Q: The target is GrlR, a bacterial negative regulator of type III secretion: MNGIYHVDFASPLGSGSGTVYLENGIMRGGDAVIAYHGTYALTGDTVRAEVSLIKHGAGFSVLGDATNFSLLGKVSGNKVKGTGTVPGIPLQAQISLRKVGEL

The starting binder is a nanobody: QVKLQESGGGLVQPGGSLRLSCASSVPISRFLEIGWYRQAPGKQRELVAGIDRYGIINYADSVKGRFTISRDDAKNTVFLQMNSLTTEDTAVYYCNAEAIFGKKIYDYWGQGTQVTVSS

The predicted pose of the binder on its target:
Amino acid sequence: MNGIYHVDFASPLGSGSGTVYLENGIMRGGDAVIAYHGTYALTGDTVRAEVSLIKHGAGFSVLGDATNFSLLGKVSGNKVKGTGTVPGIPLQAQISLRKVGEL
Amino acid sequence: QVKLQESGGGLVQPGGSLRLSCASSVPISRFLEIGWYRQAPGKQRELVAGIDRYGIINYADSVKGRFTISRDDAKNTVFLQMNSLTTEDTAVYYCNAEAIFGKKIYDYWGQGTQVTVSS
């Protein structure tokens, strides 16, 4: 899974895109509003990630004021599709990653 | 409403070639990605090839060097050139497009076209 990914995401609060770097179980990335940092694990074609969200810019987040979320996704080739959920908040985000480069 | 229509499937001998087409009822520049999945009997649907709005192409490892995806934005059409076909390529091939409309990511699927590689 190591690589540079374009991410698209959408929730009832809006949509956006960013860049994600995956390397050896570590996820890093961001967009104009949020920095992402966390870990991921792949079992078969299923990826699970725990992601910290750090606001660094002006604007809104599609996850509201959340500071973390959990991702559950499926890998198919260089693509990952999944959903992000926030503990204690009935808000889900759709998430789509596409590999655009190697590290 | 987005509609995708595949064509070009059929029966071919091992080592042969086929070219699949997918016509879209809307501009394909609107999609985040458009491409091809396939599903053989008893197996899960798998990505074959995709091309995104920036021209980045993604191939399954099993088809690299044999298959080529391309797009013609003026004709709202995506193509899959399949060369050096083997019996493992026998499947229904589906056109798929992914798009954001409003606050959701949508997947659109064509009806599928059968590709059969047999002696």

How does it sit on GrlR?

A: All structures and outcomes here are computed, not measured. Numbering is sequential along each chain, with no antibody scheme.

The nanobody lies across GrlR's strands. Its Glu33, Glu98 and Asp107 form salt bridges within a basic patch made of the target's Lys79, Lys81 and Arg98. In CDR3, Ile100 rests against target Asp8 and Ser15, and Ile105 against target Phe9, Ala10 and Gln94. This design is the first template, meaning the best so far, on which mutations are made.

Q: What happens with Glu33 to Gln, Asn58 to Leu and Ile105 to Thr?

A: The design comes out far behind in the prediction, with no reliable pose. Gln33 lacks the charge that pairs with target Lys79, the Leu58 side chain cannot hydrogen bond to target Asn78, and Thr105 offers less nonpolar surface. Any of these could contribute.

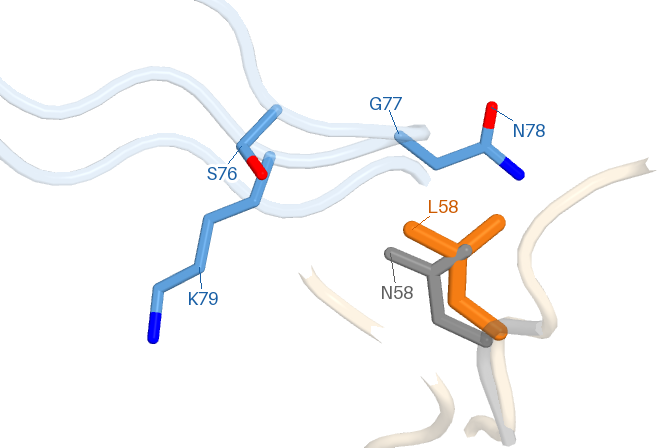
Asn58 to Leu is laid onto the template's pose near target Ser76 to Lys79, with the old side chain gray, the new one orange and target residues blue. The close-ups each come from a single predicted structure, whose polar contacts are dashed; the description keeps to bonds found in a majority of the models.

Q: And Lys103 to Pro?

A: It is predicted to be harmless, and the template stays. Lysine hydrogen bonds to the backbone of target Pro12, whereas proline lies against target Ser11 and Pro12. The added packing may offset the lost bond.

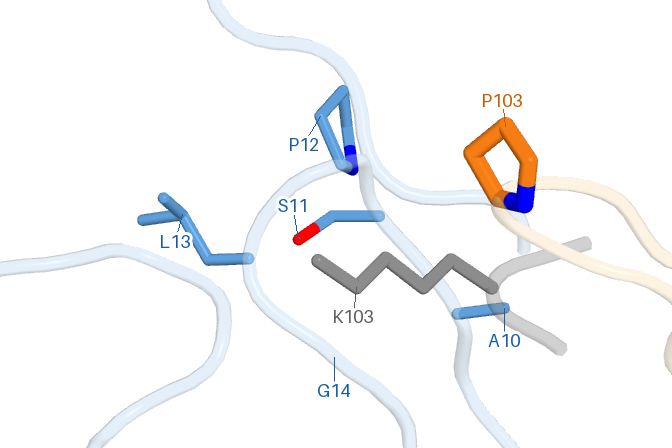
Lys103 to Pro is shown beside target Ser11 and Pro12.

Q: What about Gly102 to Leu?

A: The design comes out level and is not kept. Glycine only grazes target Ser15, and leucine finds no lasting partner.

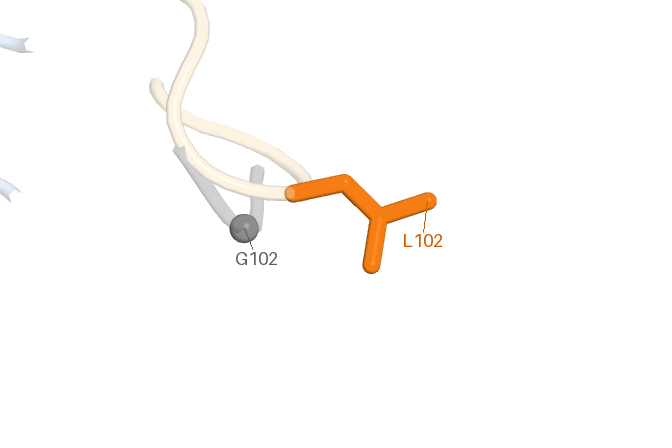
Gly102 to Leu is shown with no target residue close enough to draw.

Q: How do Leu32 to Ile, Asn58 to Arg and Lys103 to Pro fare?

A: Together they are predicted to be helpful, and this becomes the template. Ile32 keeps the contact with target Asp8, and Pro103 again meets target Ser11 and Pro12. Position 58, in CDR2, trades its hydrogen bond to target Asn78 for one to the Gly77 backbone and lies along target Arg98, despite the nearby positive charge of target Lys79. The binder's Arg53 also gains a salt bridge to target Asp8. Proline alone is neutral, which suggests the gain needs at least one of the other mutations.

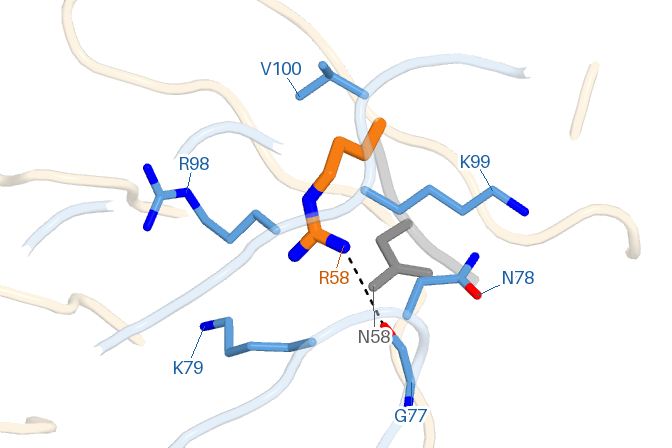
Asn58 to Arg is shown near target Gly77, Lys79 and Arg98.

Q: What do Arg58 to Lys, Asn96 to Phe and Ile100 to Trp do?

A: They are predicted to be very harmful, leaving no dependable pose. In the template, Asn96 skims target Lys79 and Ile100 sits on target Ser15. Large rings may crowd these spots, or lysine may replace arginine poorly.

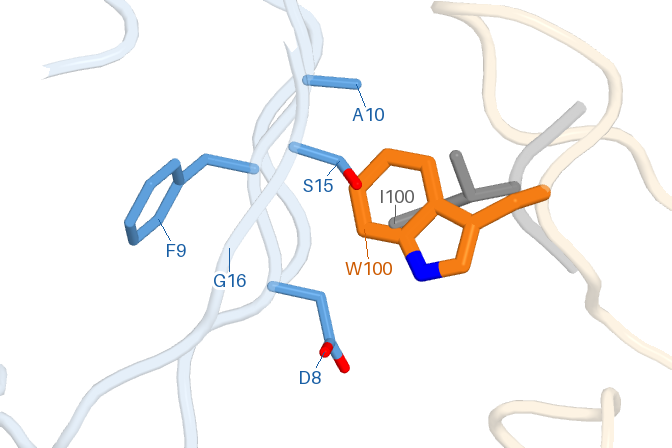
Ile100 to Trp is shown near target Asp8, Ala10 and Ser15.

Q: And Asp52 to Glu?

A: This design comes out ahead in the prediction and becomes the template. Aspartate scarcely reaches target His6. Glutamate presses against it, hydrogen bonds to it and forms a salt bridge with target Arg98, while the binder's Ile56 also gains contact with that histidine. The charge is unchanged, so the benefit probably lies in the reach of one extra methylene group.

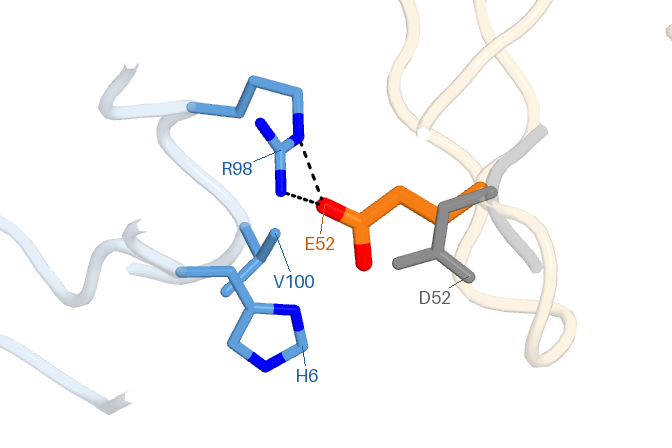
Asp52 to Glu is shown with target His6, Arg98 and Val100.

Q: What follows from Ile32 to Ser, Glu33 to Tyr and Asp107 to Ile?

A: The combination is predicted to be harmful. Ser32 lets go of target Asp8. Tyr33 and Ile107 still touch GrlR but give up salt bridges to its Lys79 and Lys81, and the binder's Glu52 and Ile56 lose target His6. New contacts from the binder's Tyr37 and Asn96 to target Lys79 apparently cannot compensate.

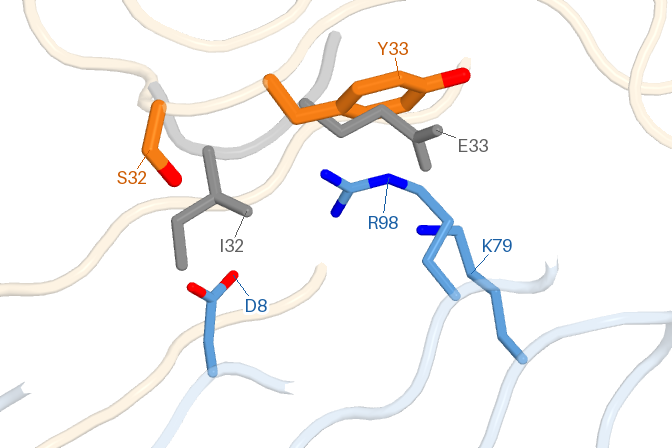
Glu33 to Tyr and Ile32 to Ser are shown with target Asp8, Lys79 and Arg98.

Q: How about Arg58 to Lys, Pro103 to Ala and Asp107 to Thr?

A: The prediction puts this design far behind, without a settled pose. Thr107 cannot form the salt bridge to target Lys81, Ala103 offers less surface to target Ser11 and Pro12, and Lys58 may miss arginine's hydrogen bonds to the backbone of target Gly77 and Asn78. Their effects cannot be separated.

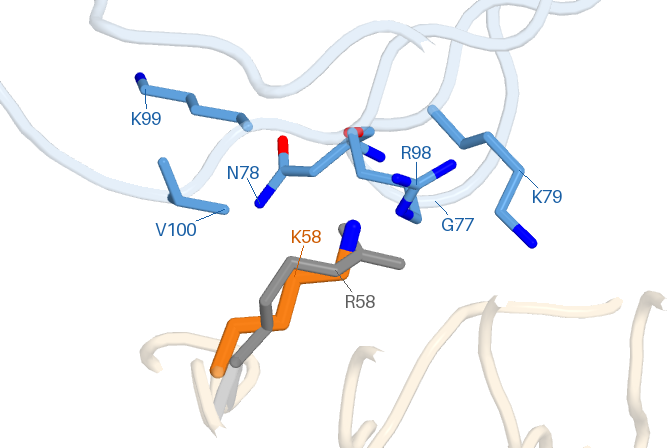
Arg58 to Lys is laid onto the template's pose near target Gly77, Asn78 and Arg98.

Q: What does Gly102 to Leu do on the current template?

A: Here it is predicted to be harmful. Where glycine just brushes target Ala10, leucine contacts target Ala10, Ser11, Pro12 and Gln94. However, the binder's Ile100 shifts from target Ala10 and Ser15 to Asp8 and Phe9, and the binder's Glu52 ends up near the like charge of that aspartate. The extra bulk seems to unsettle the surrounding fit.

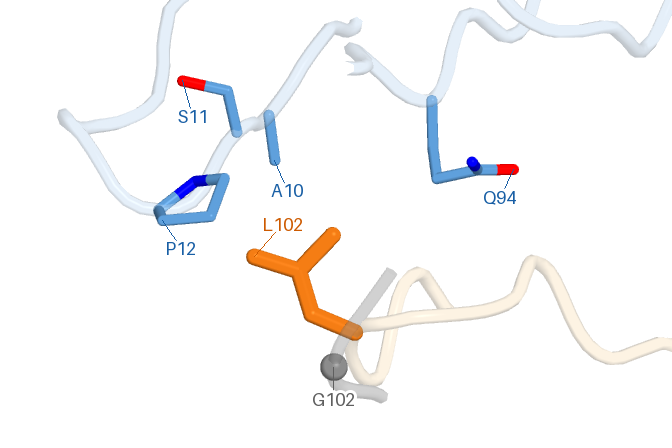
Gly102 to Leu is shown near target Ala10, Ser11, Pro12 and Gln94, with the old binder laid onto the new pose.

Q: And Ile32 to Leu, Arg53 to Tyr and Ile56 to Val?

A: This set is predicted to be very harmful, and no trustworthy pose emerges. Losing Arg53's salt bridge to target Asp8 is a plausible cause, since the other two mutations are conservative, but it is not isolated.

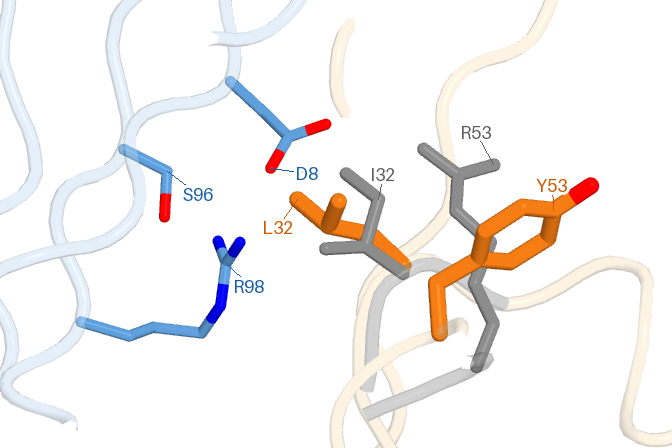
Arg53 to Tyr and Ile32 to Leu are laid onto the template's pose near target Asp8, Ser96 and Arg98.

Q: What about Arg53 to Asn, Arg58 to Ala and Pro103 to Glu?

A: The design falls far behind in the prediction, its placement uncertain. It removes the charge facing target Asp8, the long side chain over target Arg98 and Val100, and the ring against target Pro12, possibly weakening three sites at once.

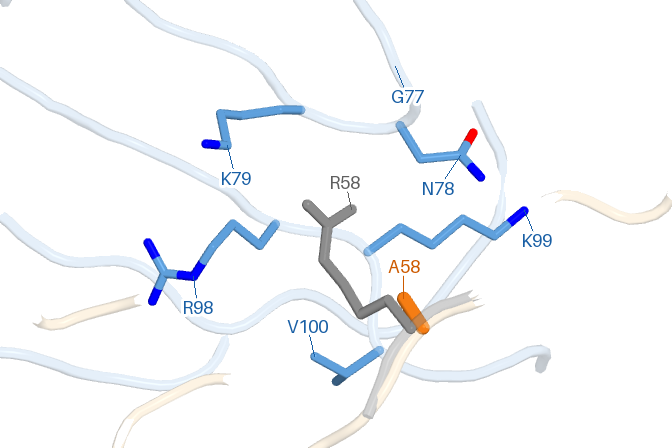
Arg58 to Ala is laid onto the template's pose near target Gly77, Arg98 and Val100.

Q: How do Phe31 to Leu, Ile56 to Val and Lys104 to Glu fare?

A: They come out ahead in the prediction, giving a new template. Position 31 makes no stable contact either way, Val56 still touches target His6 and Val100, and Glu104 still touches target Gln94. The binder's Ile105 gains target Phe9 but loses a backbone hydrogen bond to target Gln94. These contacts do not explain the gain, though a more negative CDR3 may suit the basic patch.

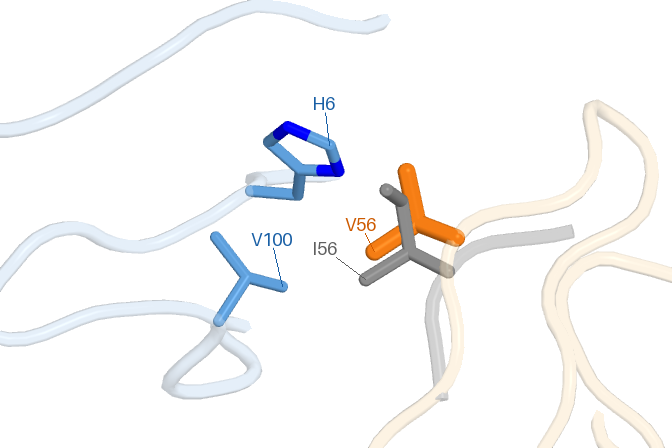
Ile56 to Val is shown with target His6 and Val100.

Q: What happens with Glu52 to Asp, Ile57 to Lys and Arg58 to Asn?

A: That design comes out behind in the prediction. Asp52 hardly reaches target His6 and Arg98, and Asn58 returns to target Asn78, leaving target Arg98 and Val100. Position 57 has no lasting contact before or after. The binder's Glu33 regains a salt bridge to target Lys79, but its Glu98 loses one to target Arg98. The result fits a preference for reach at 52 and 58.

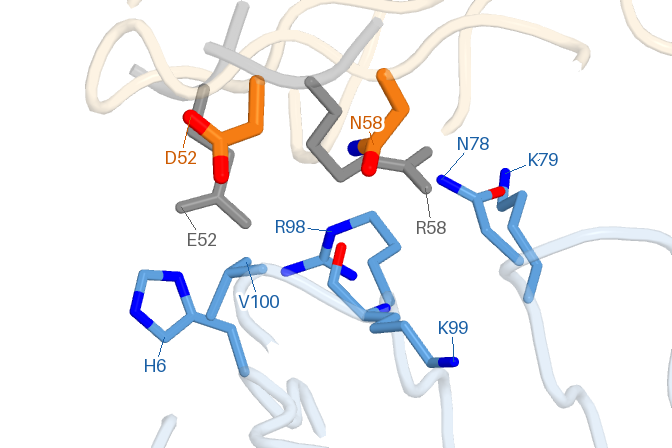
Arg58 to Asn and Glu52 to Asp are shown with target His6, Asn78 and Arg98.

Q: And Glu52 to Thr, Arg58 to Glu and Glu98 to Asp?

A: They are predicted to be very harmful, with no credible pose. The template's Glu98 pairs with target Lys79, Lys81 and Arg98, which a shorter aspartate may not span, and Thr52 removes another acid. Glu58 looks complementary to the basic patch but does not rescue the set.

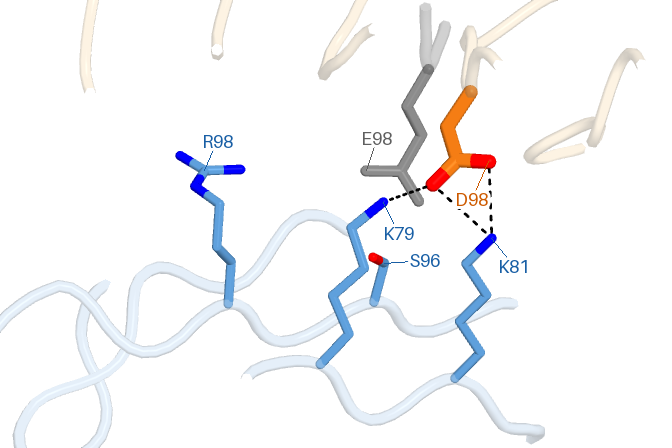
Glu98 to Asp is shown with target Lys79, Lys81, Ser96 and Arg98.

Q: What does Ile28 to Val do?

A: It is predicted to be harmless, and the template stays. Neither side chain engages GrlR consistently.

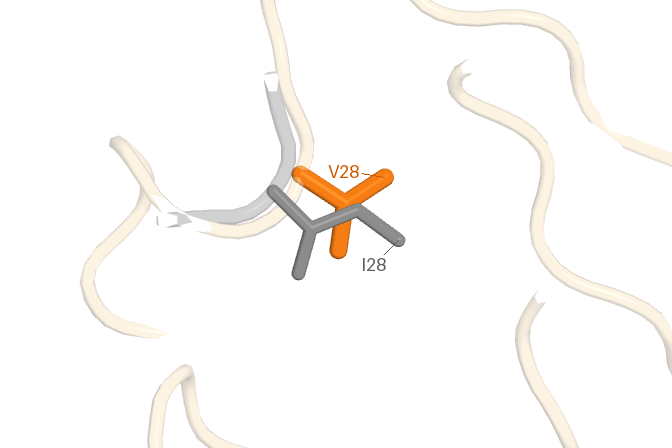
Ile28 to Val is shown with no target residue near enough to draw.

Q: How about Ile100 to Val, Phe101 to Val and Gly102 to Leu?

A: The design comes out level in the prediction and is not kept. Val100 retains target Ser15 but loses Ala10, which the binder's Ile105 picks up. Position 101 stays uninvolved, and Leu102 now lies against target Gly14 and Ser15. Leucine's effect there seems to depend on its surroundings.

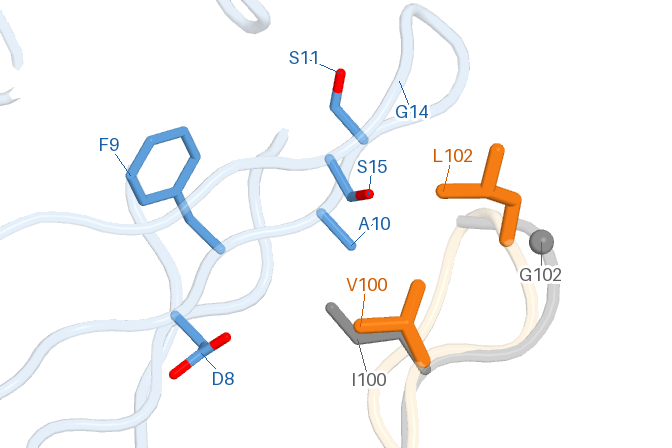
Ile100 to Val and Gly102 to Leu are shown near target Ala10, Gly14 and Ser15.

Q: And Glu52 to Gln, Ile100 to Glu and Asp107 to His?

A: This design comes out far behind in the prediction and cannot be placed reliably. It removes acids that pair with target Arg98 and Lys81, and puts a charge where isoleucine covers target Ala10 and Ser15. Each could be costly.

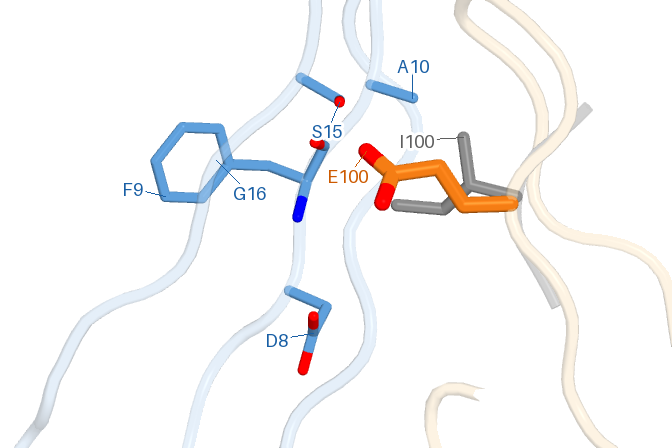
Ile100 to Glu is laid onto the template's pose near target Asp8, Ala10 and Ser15.

Q: Which design is best overall?

A: It is the current template: QVKLQESGGGLVQPGGSLRLSCASSVPISRLIEIGWYRQAPGKQRELVAGIERYGVIRYADSVKGRFTISRDDAKNTVFLQMNSLTTEDTAVYYCNAEAIFGPEIYDYWGQGTQVTVSS

It carries Phe31 to Leu, Leu32 to Ile, Asp52 to Glu, Ile56 to Val, Asn58 to Arg, Lys103 to Pro and Lys104 to Glu. It comes out far ahead of the start in the prediction, with moderate confidence in its interface.

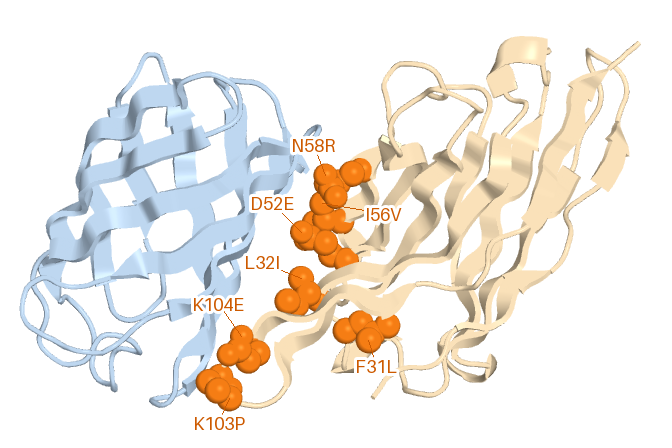
The final complex is shown with the target pale blue, the binder pale orange and side chains that differ from the start as orange spheres.

Q: What does GrlR want from a binder?

A: The predictions favor acids that reach its basic patch: binder Glu98 at the center, Asp107 by target Lys81, and Glu52 between target His6 and Arg98. Only the Glu52 gain is isolated by a single mutation. They also favor Arg53 opposite target Asp8, and Arg58 along target Arg98 and Val100. Around these, moderately sized nonpolar side chains at binder positions 32, 56, 100 and 105 supply packing, with Pro103 against target Pro12.

Designs that shorten or neutralize those acids, replace either arginine, or put a large ring or a charge at binder position 100 all fall behind, though always with other mutations alongside. Leucine at 102 brings no predicted gain, even when it touches more of the target.